The target is the plasmid stabilization system protein from Cyanobacteriota.

Target sequence: MSYSVEFTLDATAEIEALTPTIQERILRKVRWLLDNFEQVNHQALSANLSGLFKLRVGDYRVIYSFVITEKRIIIHKVGHRSSIYS

Starting nanobody, numbered sequentially along the chain: DVQLVESGGGLVQPGGSLRLSCAASGRTSSLRTMGWFRQAPGKEREFIGAITWIASPPYYALSEKGRFTISRDNSKNTLYLQMNSLRPEDTAVYYCAARRKVLLGPGDYYDYWGQGTLVTVSS

Co-folded model of the target and the binder:
């Protein structure tokens, strides 16, 4: 069974605020993440924030966590690299 | 406060085609994902595919092998399922479902469900 990706309500609002072109690029990369989840070297967001990871999409970042046993990825934040960590 | 109504089901010969529609009404501006499921008698409900309101291609269950196509209209209020090369094992009640969060992949947790439309494929 393939992984699934759920955006939180906050992440849904954040991606909707982006232009359609940027939305498409982010969603394409998120689909790549779900299709290749077990082969990806997941980049931890910070050494002190266990369980949170980042996905780079140009100048944008997607912050996610996952539950391997449920094959479920959770997108917590979407935003420009200059502001997403605020 | 969201209502989903499927239509377009009916009797079709093997090898035929059928297009299902799902009309959403009510507070539809809150919807972010819509999907199609089916349930044959005595079987578990099966995911067919889903589409998000954000620019993304539809996601399909691997078992469909390209016979089914999901699309939506420009208003985002109507979801379609085009079914081609139909076989007797496609006989089922087809359900439309919707949720307020973006979901990619084969998740089955949806907030709203239609009543279903029967598709019978019989020679």
């Amino acid at each position: 069974m393939s992984y699934s990706v759920e955006f939180t309500l906050d992440a849904t609002a954040e991606i909707e605020a982006l232009t359609p072109t940027i939305q498409e690029r982010i969603l394409r990369k998120v689909r790549w993440l779900l299709d290749n989840f077990e082969q990806v070297n997941h980049q931890a967001l910070s050494a002190n924030l266990s369980g949170l990871f980042k996905l780079r999409v140009g100048d944008y970042r997607v912050i996610y966590s996952f539950v391997i046993t449920e094959k479920r990825i959770i997108i917590h934040k979407v935003g420009h690299r200059s502001s997403i960590y605020s | 406060d969201v209502q989903l109504v499927e239509s377009g089901g009916g009797l079709v010969q093997p090898g035929g085609s059928l297009r299902l529609s799902c009309a959403a009404s009510g507070r539809t501006s809150s919807l972010r994902t819509m999907g199609w499921f089916r349930q044959a008698p005595g079987k578990e409900r099966e995911f067919i595919g889903a589409i998000t309101w954000i620019a993304s291609p539809p996601y399909y269950a691997l078992s469909e092998k390209g016979r089914f196509t999901i699309s939506r209209d420009n208003s985002k209020n109507t979801l379609y399922l085009q079914m081609n090369s139909l076989r007797p094992e496609d006989t089922a009640v087809y359900y439309c479902a919707a949720r307020r969060k973006v979901l990619l992949g084969p998740g089955d947790y949806y907030d709203y469900w239609g009543q279903g439309t029967l598709v019978t494929v019989s020679s």

All structures and outcomes here are computed predictions rather than measurements, and real binding may differ.

What effect does p.Val102Ile, in the binder's CDR3 loop, have on binding? A favourable one: predicted binding improves. Val102 makes a backbone-to-backbone hydrogen bond with target Phe7 and rests against that residue. Isoleucine keeps both contacts and also reaches Thr12 on a target helix, although binder Leu103 loses its packing against target Glu6. The extra carbon probably fills a small gap between strand and helix. This mutant becomes the template, the design on which further substitutions are made.

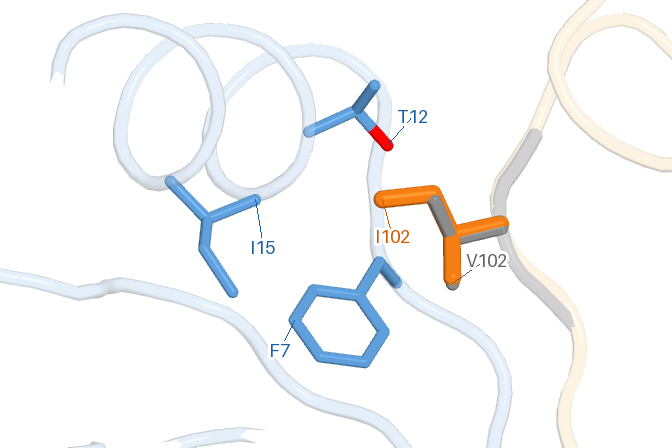
The p.Val102Ile site with target Phe7, Thr12 and Ile15, showing the old side chain in gray, the new one in orange and target residues in blue. The close-ups each come from a single predicted structure, whose polar contacts are dashed; only those that persist from model to model count as bonds in the text.

Is the p.Asp108Thr mutant an upgrade or a downgrade? Neither; it is predicted to be a sideways move. Neither aspartate nor threonine at this CDR3 position holds a lasting contact with the target, which may be why removing the charge matters so little. Binder Leu103 regains its contact with target Glu6, without evident benefit. The template keeps Asp108.

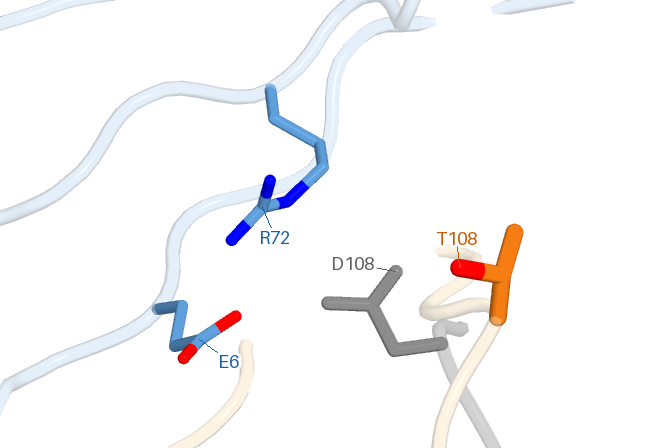
The p.Asp108Thr substitution, shown with target Glu6 and Arg72.

Is the p.Ile102Phe mutant going to bind the target worse? Yes, worse, according to the prediction. Phenylalanine retains the backbone bond to target Phe7 and the contacts with Phe7 and Thr12, and extends to Ile15 and Glu16 on the same helix. Touching more of the target need not mean fitting it better: a rigid aromatic ring may crowd a space that suits isoleucine. Ile102 stays.

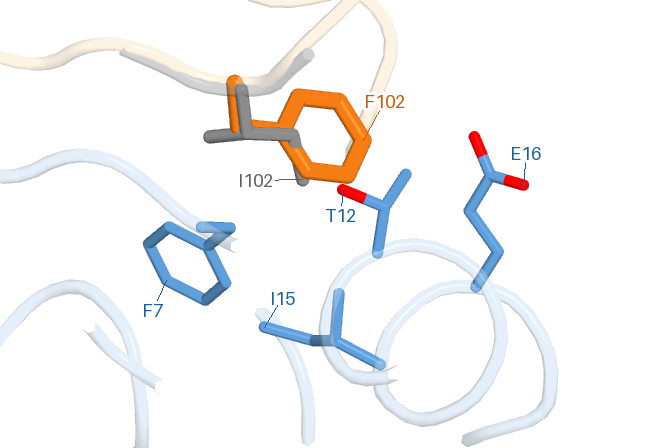
The p.Ile102Phe substitution beside target Phe7, Thr12, Ile15 and Glu16.

In which direction does p.Asp108Asn push binding? Nowhere; computed binding stays put. Asparagine has nearly the shape of aspartate without the charge, and it too finds no stable partner on the target. As with threonine, binder Leu103 settles back against target Glu6. The charge at position 108 seems unimportant to this interface, and the template is unchanged.

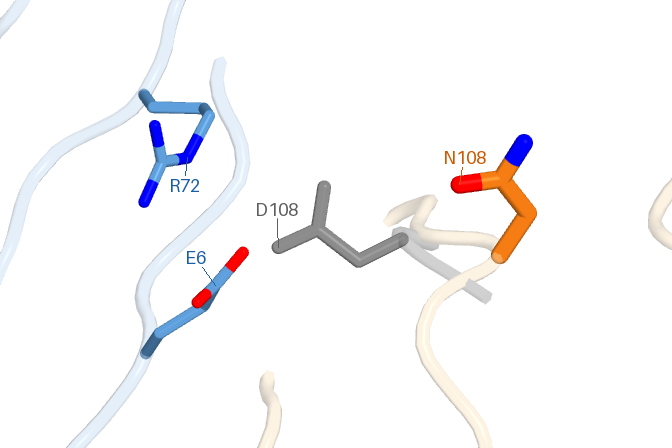
The p.Asp108Asn substitution, shown with target Glu6 and Arg72.

How would you describe the impact of p.Leu104Val on binding? Negligible, the prediction suggests. In the template, Leu104 of CDR3 hydrogen-bonds through its backbone to the backbone of Val5, on the same target strand as Phe7. The shorter valine preserves that bond and picks up a hydrophobic contact with target Leu34, but the exchange yields no clear advantage. The substitution is not carried forward.

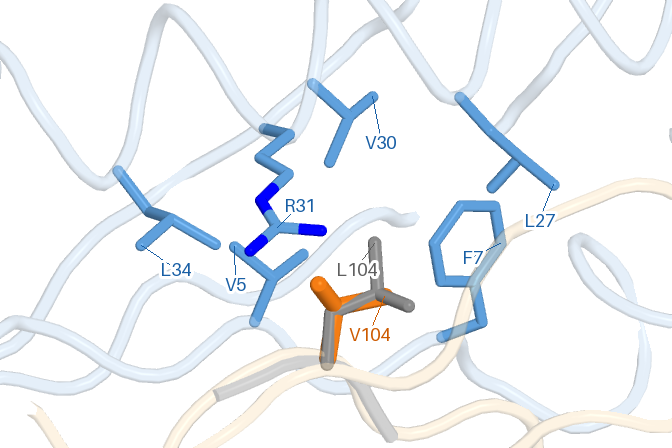
The p.Leu104Val substitution among target Val5, Val30 and Leu34.

Does p.Leu104Trp improve complementarity at the interface? No, modelled binding worsens. The backbone bond survives, and the large indole ring now presses against target Val5, Leu27, Val30 and Arg31. Elsewhere, binder Leu103 gains contact with target Glu6, while binder Pro106 loses contact with target Ser2. Accommodating so much bulk may shift the neighbouring stretch of loop. The template stays as it is.

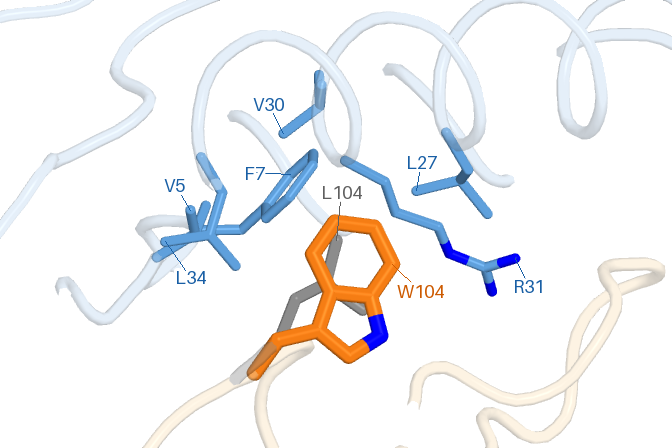
The p.Leu104Trp substitution among target Val5, Leu27, Val30 and Arg31.

How should we characterise the effect of p.Leu104Ile? As favourable: binding is expected to improve. Isoleucine makes the same backbone bond to target Val5 as leucine, and binder Lys101 loses its salt bridge to target Glu6, so the contacts do not explain the gain. Branching next to the backbone tends to favour an extended strand, but valine shares that feature and brings no benefit, so perhaps shape and size matter together. Ile104 joins Ile102 in the template.

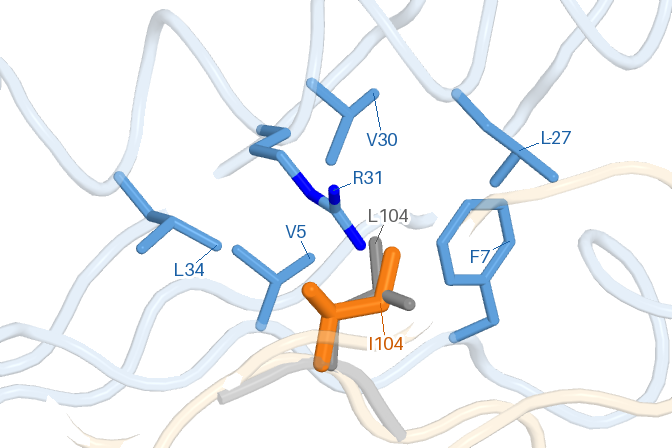
The p.Leu104Ile substitution with target Val5, Phe7, Val30 and Leu34.

For binding to the target, is p.Leu103Arg an upgrade or a downgrade? A predicted upgrade. Leu103, between the two CDR3 isoleucines, only grazes target Ser4, Val5 and Glu6. Arginine forms a hydrogen bond to Ser4 and a salt bridge with Glu6, and binder Lys101 also comes to lie against Glu6. A long, positively charged side chain appears to suit this polar, acidic face of the strand better than a hydrocarbon does. Arg103 enters the template.

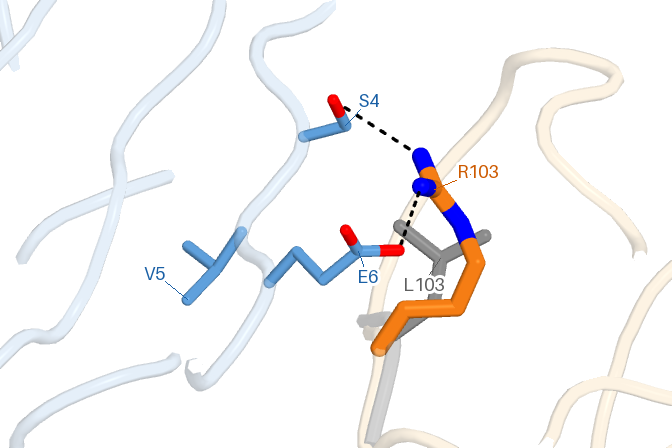
The p.Leu103Arg substitution alongside target Ser4, Val5 and Glu6.

Will the p.Lys101Arg mutant bind the target worse? No, about equally, by prediction. Lys101 in CDR3 lies against target Glu6 and Leu9. Arginine keeps those contacts, adds target Thr8 and forms a salt bridge with Glu6. That glutamate already pairs with binder Arg99 and Arg103, so another partner may have little to offer. The template retains Lys101.

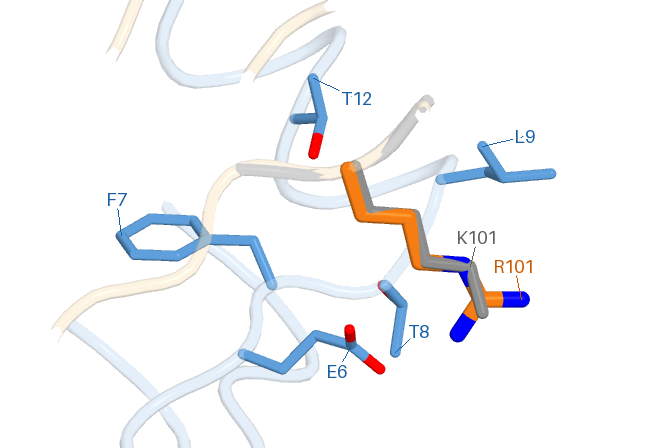
The p.Lys101Arg substitution near target Glu6, Thr8 and Leu9.

Which way does p.Ile102Glu move binding? Steeply downward, in the prediction. Ile102 sits against target Phe7 and Thr12 while bonding to the Phe7 backbone. The glutamate mutant cannot be placed reliably on the target, so its contacts are unknown. A plausible cause is the cost of stripping water from a negative charge in a largely nonpolar spot, with target Glu16 nearby. The template keeps isoleucine.

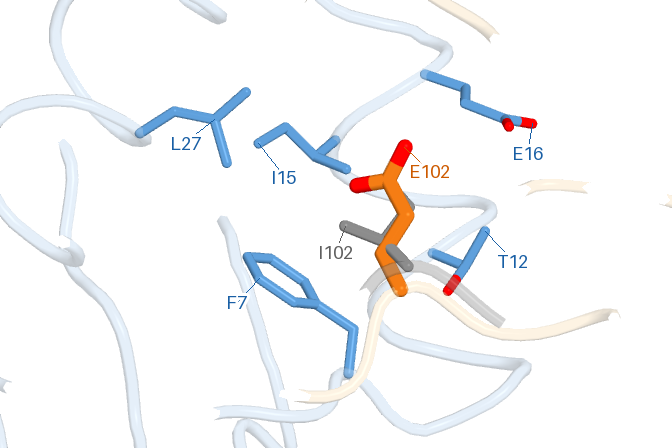
The p.Ile102Glu mutant laid onto the template's pose, with target Phe7, Thr12, Ile15 and Glu16.

What impact would you expect from p.Ile104Pro? A strongly negative one, as computed. In the current template, Ile104 bonds to the backbone of target Val5 and touches target Leu34. With proline, no trustworthy bound arrangement emerges. Proline lacks the amide hydrogen that a backbone donates, and its ring restricts the chain's shape, so it probably disrupts pairing with the target strand. Ile104 remains.

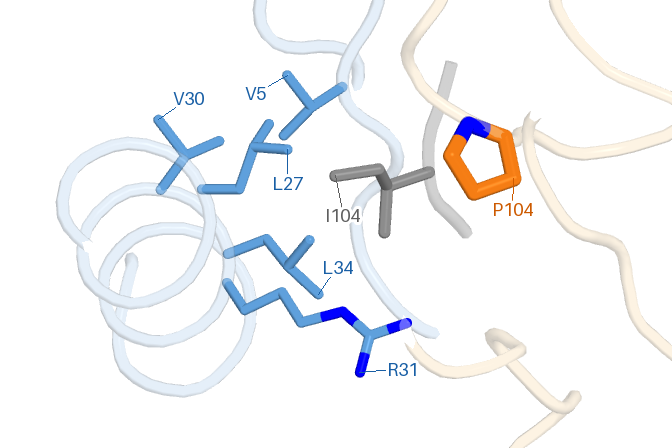
The p.Ile104Pro mutant laid onto the template's pose, with target Val5, Val30 and Leu34.

Does p.Ile102Tyr make the two surfaces more complementary? No, predicted binding worsens greatly. Tyrosine keeps isoleucine's contacts with target Phe7 and Thr12, reaches Ile15 and Glu16, and even hydrogen-bonds to Glu16. Meanwhile binder Ser56, in CDR2, loses contact with target Leu27. As with phenylalanine, the ring may be too large, and the added hydroxyl could push the binder further out of place. The substitution is dropped.

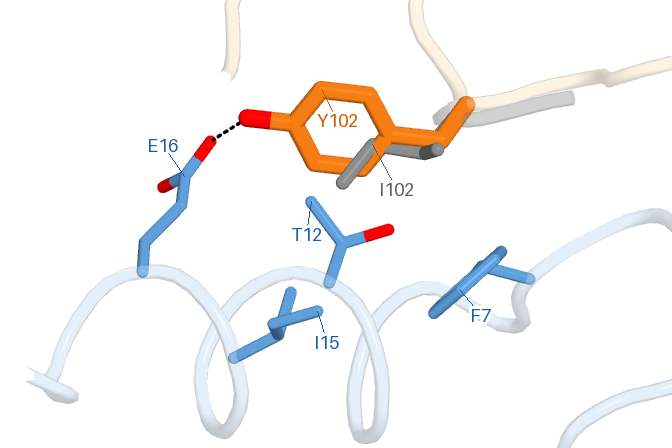
The p.Ile102Tyr substitution beside target Phe7, Thr12, Ile15 and Glu16.

What is the effect of p.Arg103Tyr on binding? Unfavourable: modelled binding suffers. Tyrosine leans against target Ser4 and Glu6, but supplies neither arginine's hydrogen bond to the first nor its salt bridge to the second. Taken with the result for leucine, this suggests that covering the patch is worth less than matching its charge and polarity. The template holds on to Arg103.

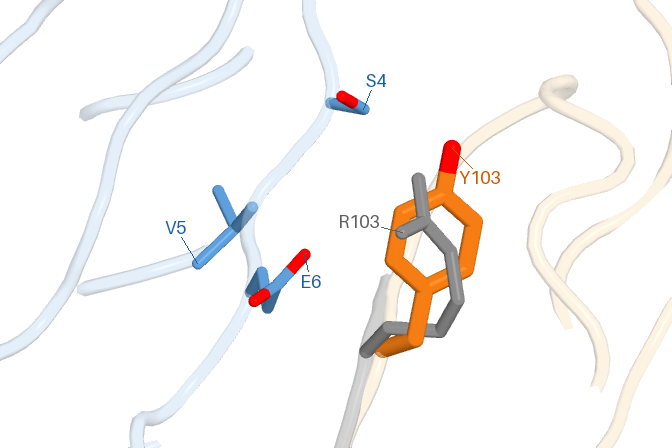
The p.Arg103Tyr substitution alongside target Ser4, Val5 and Glu6.

Would you call p.Pro106Ser an upgrade or a downgrade? The prediction makes it a downgrade. Pro106 in CDR3 nestles against Ser2 and Ser4, near the target's amino terminus. Serine trades that packing for a hydrogen bond to Ser2, and binder Ser56 gains one to target Arg31. These bonds apparently fail to replace the proline ring's fit, or the stiffness it gives the loop. Pro106 is kept.

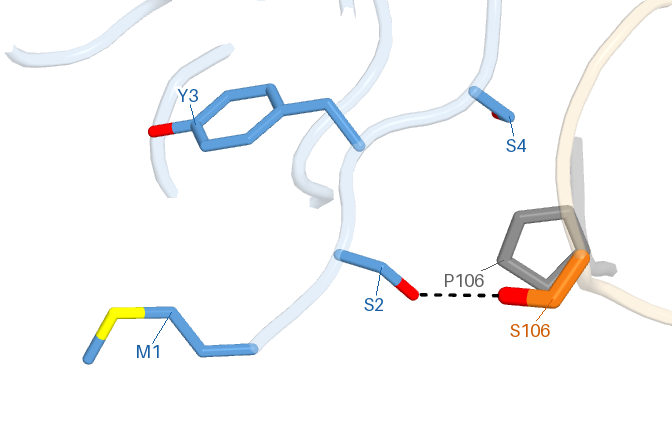
The p.Pro106Ser substitution with target Met1, Ser2, Tyr3 and Ser4.

Is the p.Lys101Gln mutant going to bind less well? No, it is expected to bind about equally. Glutamine gives up lysine's contact with target Glu6, keeps Leu9, adds Thr8 and hydrogen-bonds to the Phe7 backbone. Binder Ile102 also gains a backbone hydrogen bond to target Thr12. Since lysine, arginine and glutamine fare alike, a positive charge seems optional here. The template is unchanged.

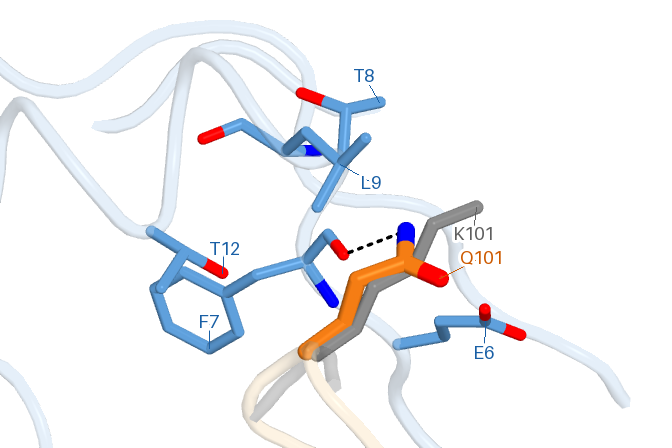
The p.Lys101Gln substitution near target Glu6, Phe7, Thr8, Leu9 and Thr12.

In which direction does p.Ser56Gln shift binding? In neither; predicted binding holds level. Ser56 in CDR2 rests against Leu27 on a target helix. The longer glutamine only brushes target Leu27 and Arg31, and binder Ala55 loses its contact with target Glu24. These small contacts may contribute little, given that loosening them has no clear cost. Ser56 stays in the template.

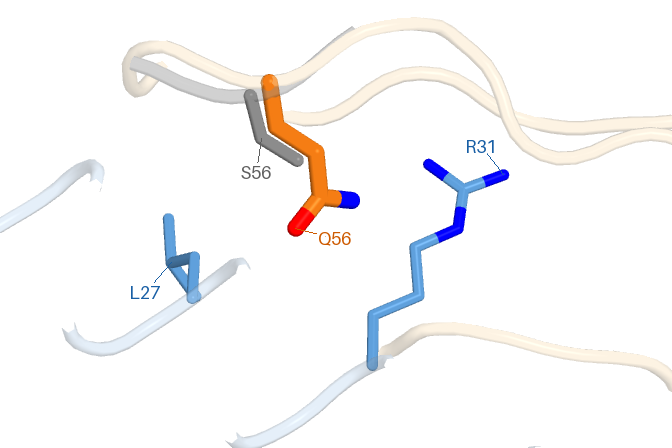
The p.Ser56Gln substitution next to target Leu27 and Arg31.

How would you judge the impact of p.Arg100Tyr? Most likely negligible, going by the prediction. Arg100 in CDR3 makes only glancing contact with target Leu9. Tyrosine settles against that leucine, and binder Arg99 gains packing against target Glu6. An aromatic ring is a reasonable neighbour for leucine, but the contact may be too peripheral to matter. The template keeps Arg100.

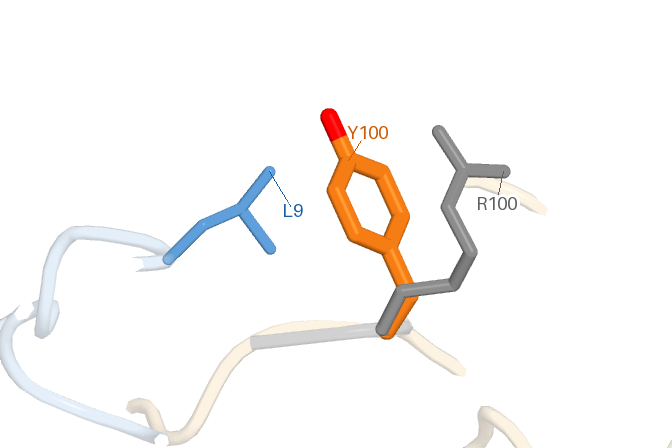
The p.Arg100Tyr substitution next to target Leu9.

Does p.Pro106Leu improve the fit at the interface? No, computed binding worsens. Where proline sits against target Ser2 and Ser4, leucine merely skims Ser2, Tyr3 and Ser4, and binder Arg103 loses its hydrogen bond to Ser4. Both a small polar replacement and a larger hydrophobic one fall short, which points to proline's compact, constrained ring as the useful feature. Pro106 remains.

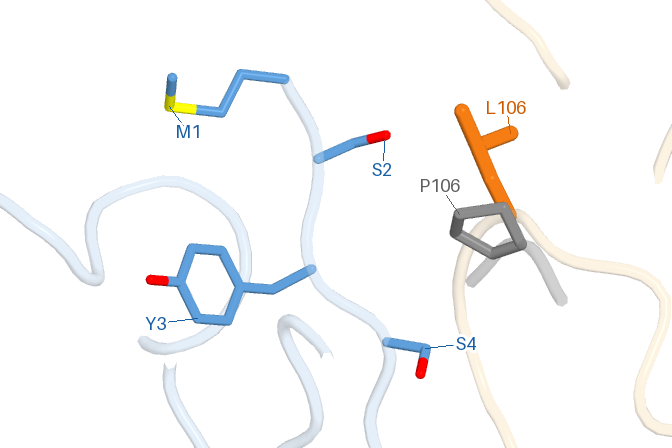
The p.Pro106Leu substitution with target Met1, Ser2, Tyr3 and Ser4.

The best design overall carries p.Val102Ile, p.Leu103Arg and p.Leu104Ile. It is predicted to bind far better than the starting nanobody, and its interface is modelled with confidence.

Final sequence: DVQLVESGGGLVQPGGSLRLSCAASGRTSSLRTMGWFRQAPGKEREFIGAITWIASPPYYALSEKGRFTISRDNSKNTLYLQMNSLRPEDTAVYYCAARRKIRIGPGDYYDYWGQGTLVTVSS

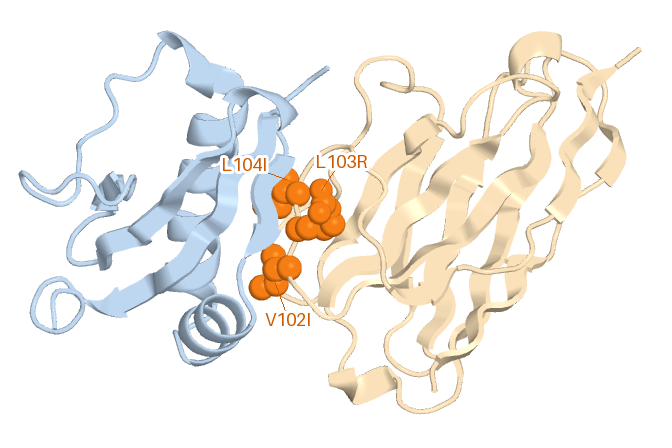
The whole final complex, with the target in pale blue, the binder in pale orange and the side chains that differ from the start as orange spheres.

So what does this target want from a binder? The predictions favour a CDR3 that pairs with the target's first strand, with the backbones of binder positions 102 and 104 bonded to target Phe7 and Val5. Isoleucine, hydrophobic and moderate in size, does best among the residues tried at both positions. Between them, the favoured residue is a positively charged arginine that engages target Ser4 and Glu6, and at binder position 106 it is a proline against target Ser2 and Ser4.

Around this core, binder Arg99 pairs with target Glu6, binder Arg32 in CDR1 pairs with target Glu16, and CDR2 lies against the helices, with its Ile54 touching target Ile15, Gln23 and Leu27. No mutant tests those three binder residues, so their importance is inferred from structure alone. Binder positions 56, 100, 101 and 108 tolerate the substitutions tried without a clear gain.

The predictions argue against aromatic rings or a negative charge at 102, tryptophan or proline at 104, and giving up Arg103 or Pro106. Across these mutants, they favour side chains of suitable size and chemistry on an intact backbone pairing over side chains that simply touch more of the target.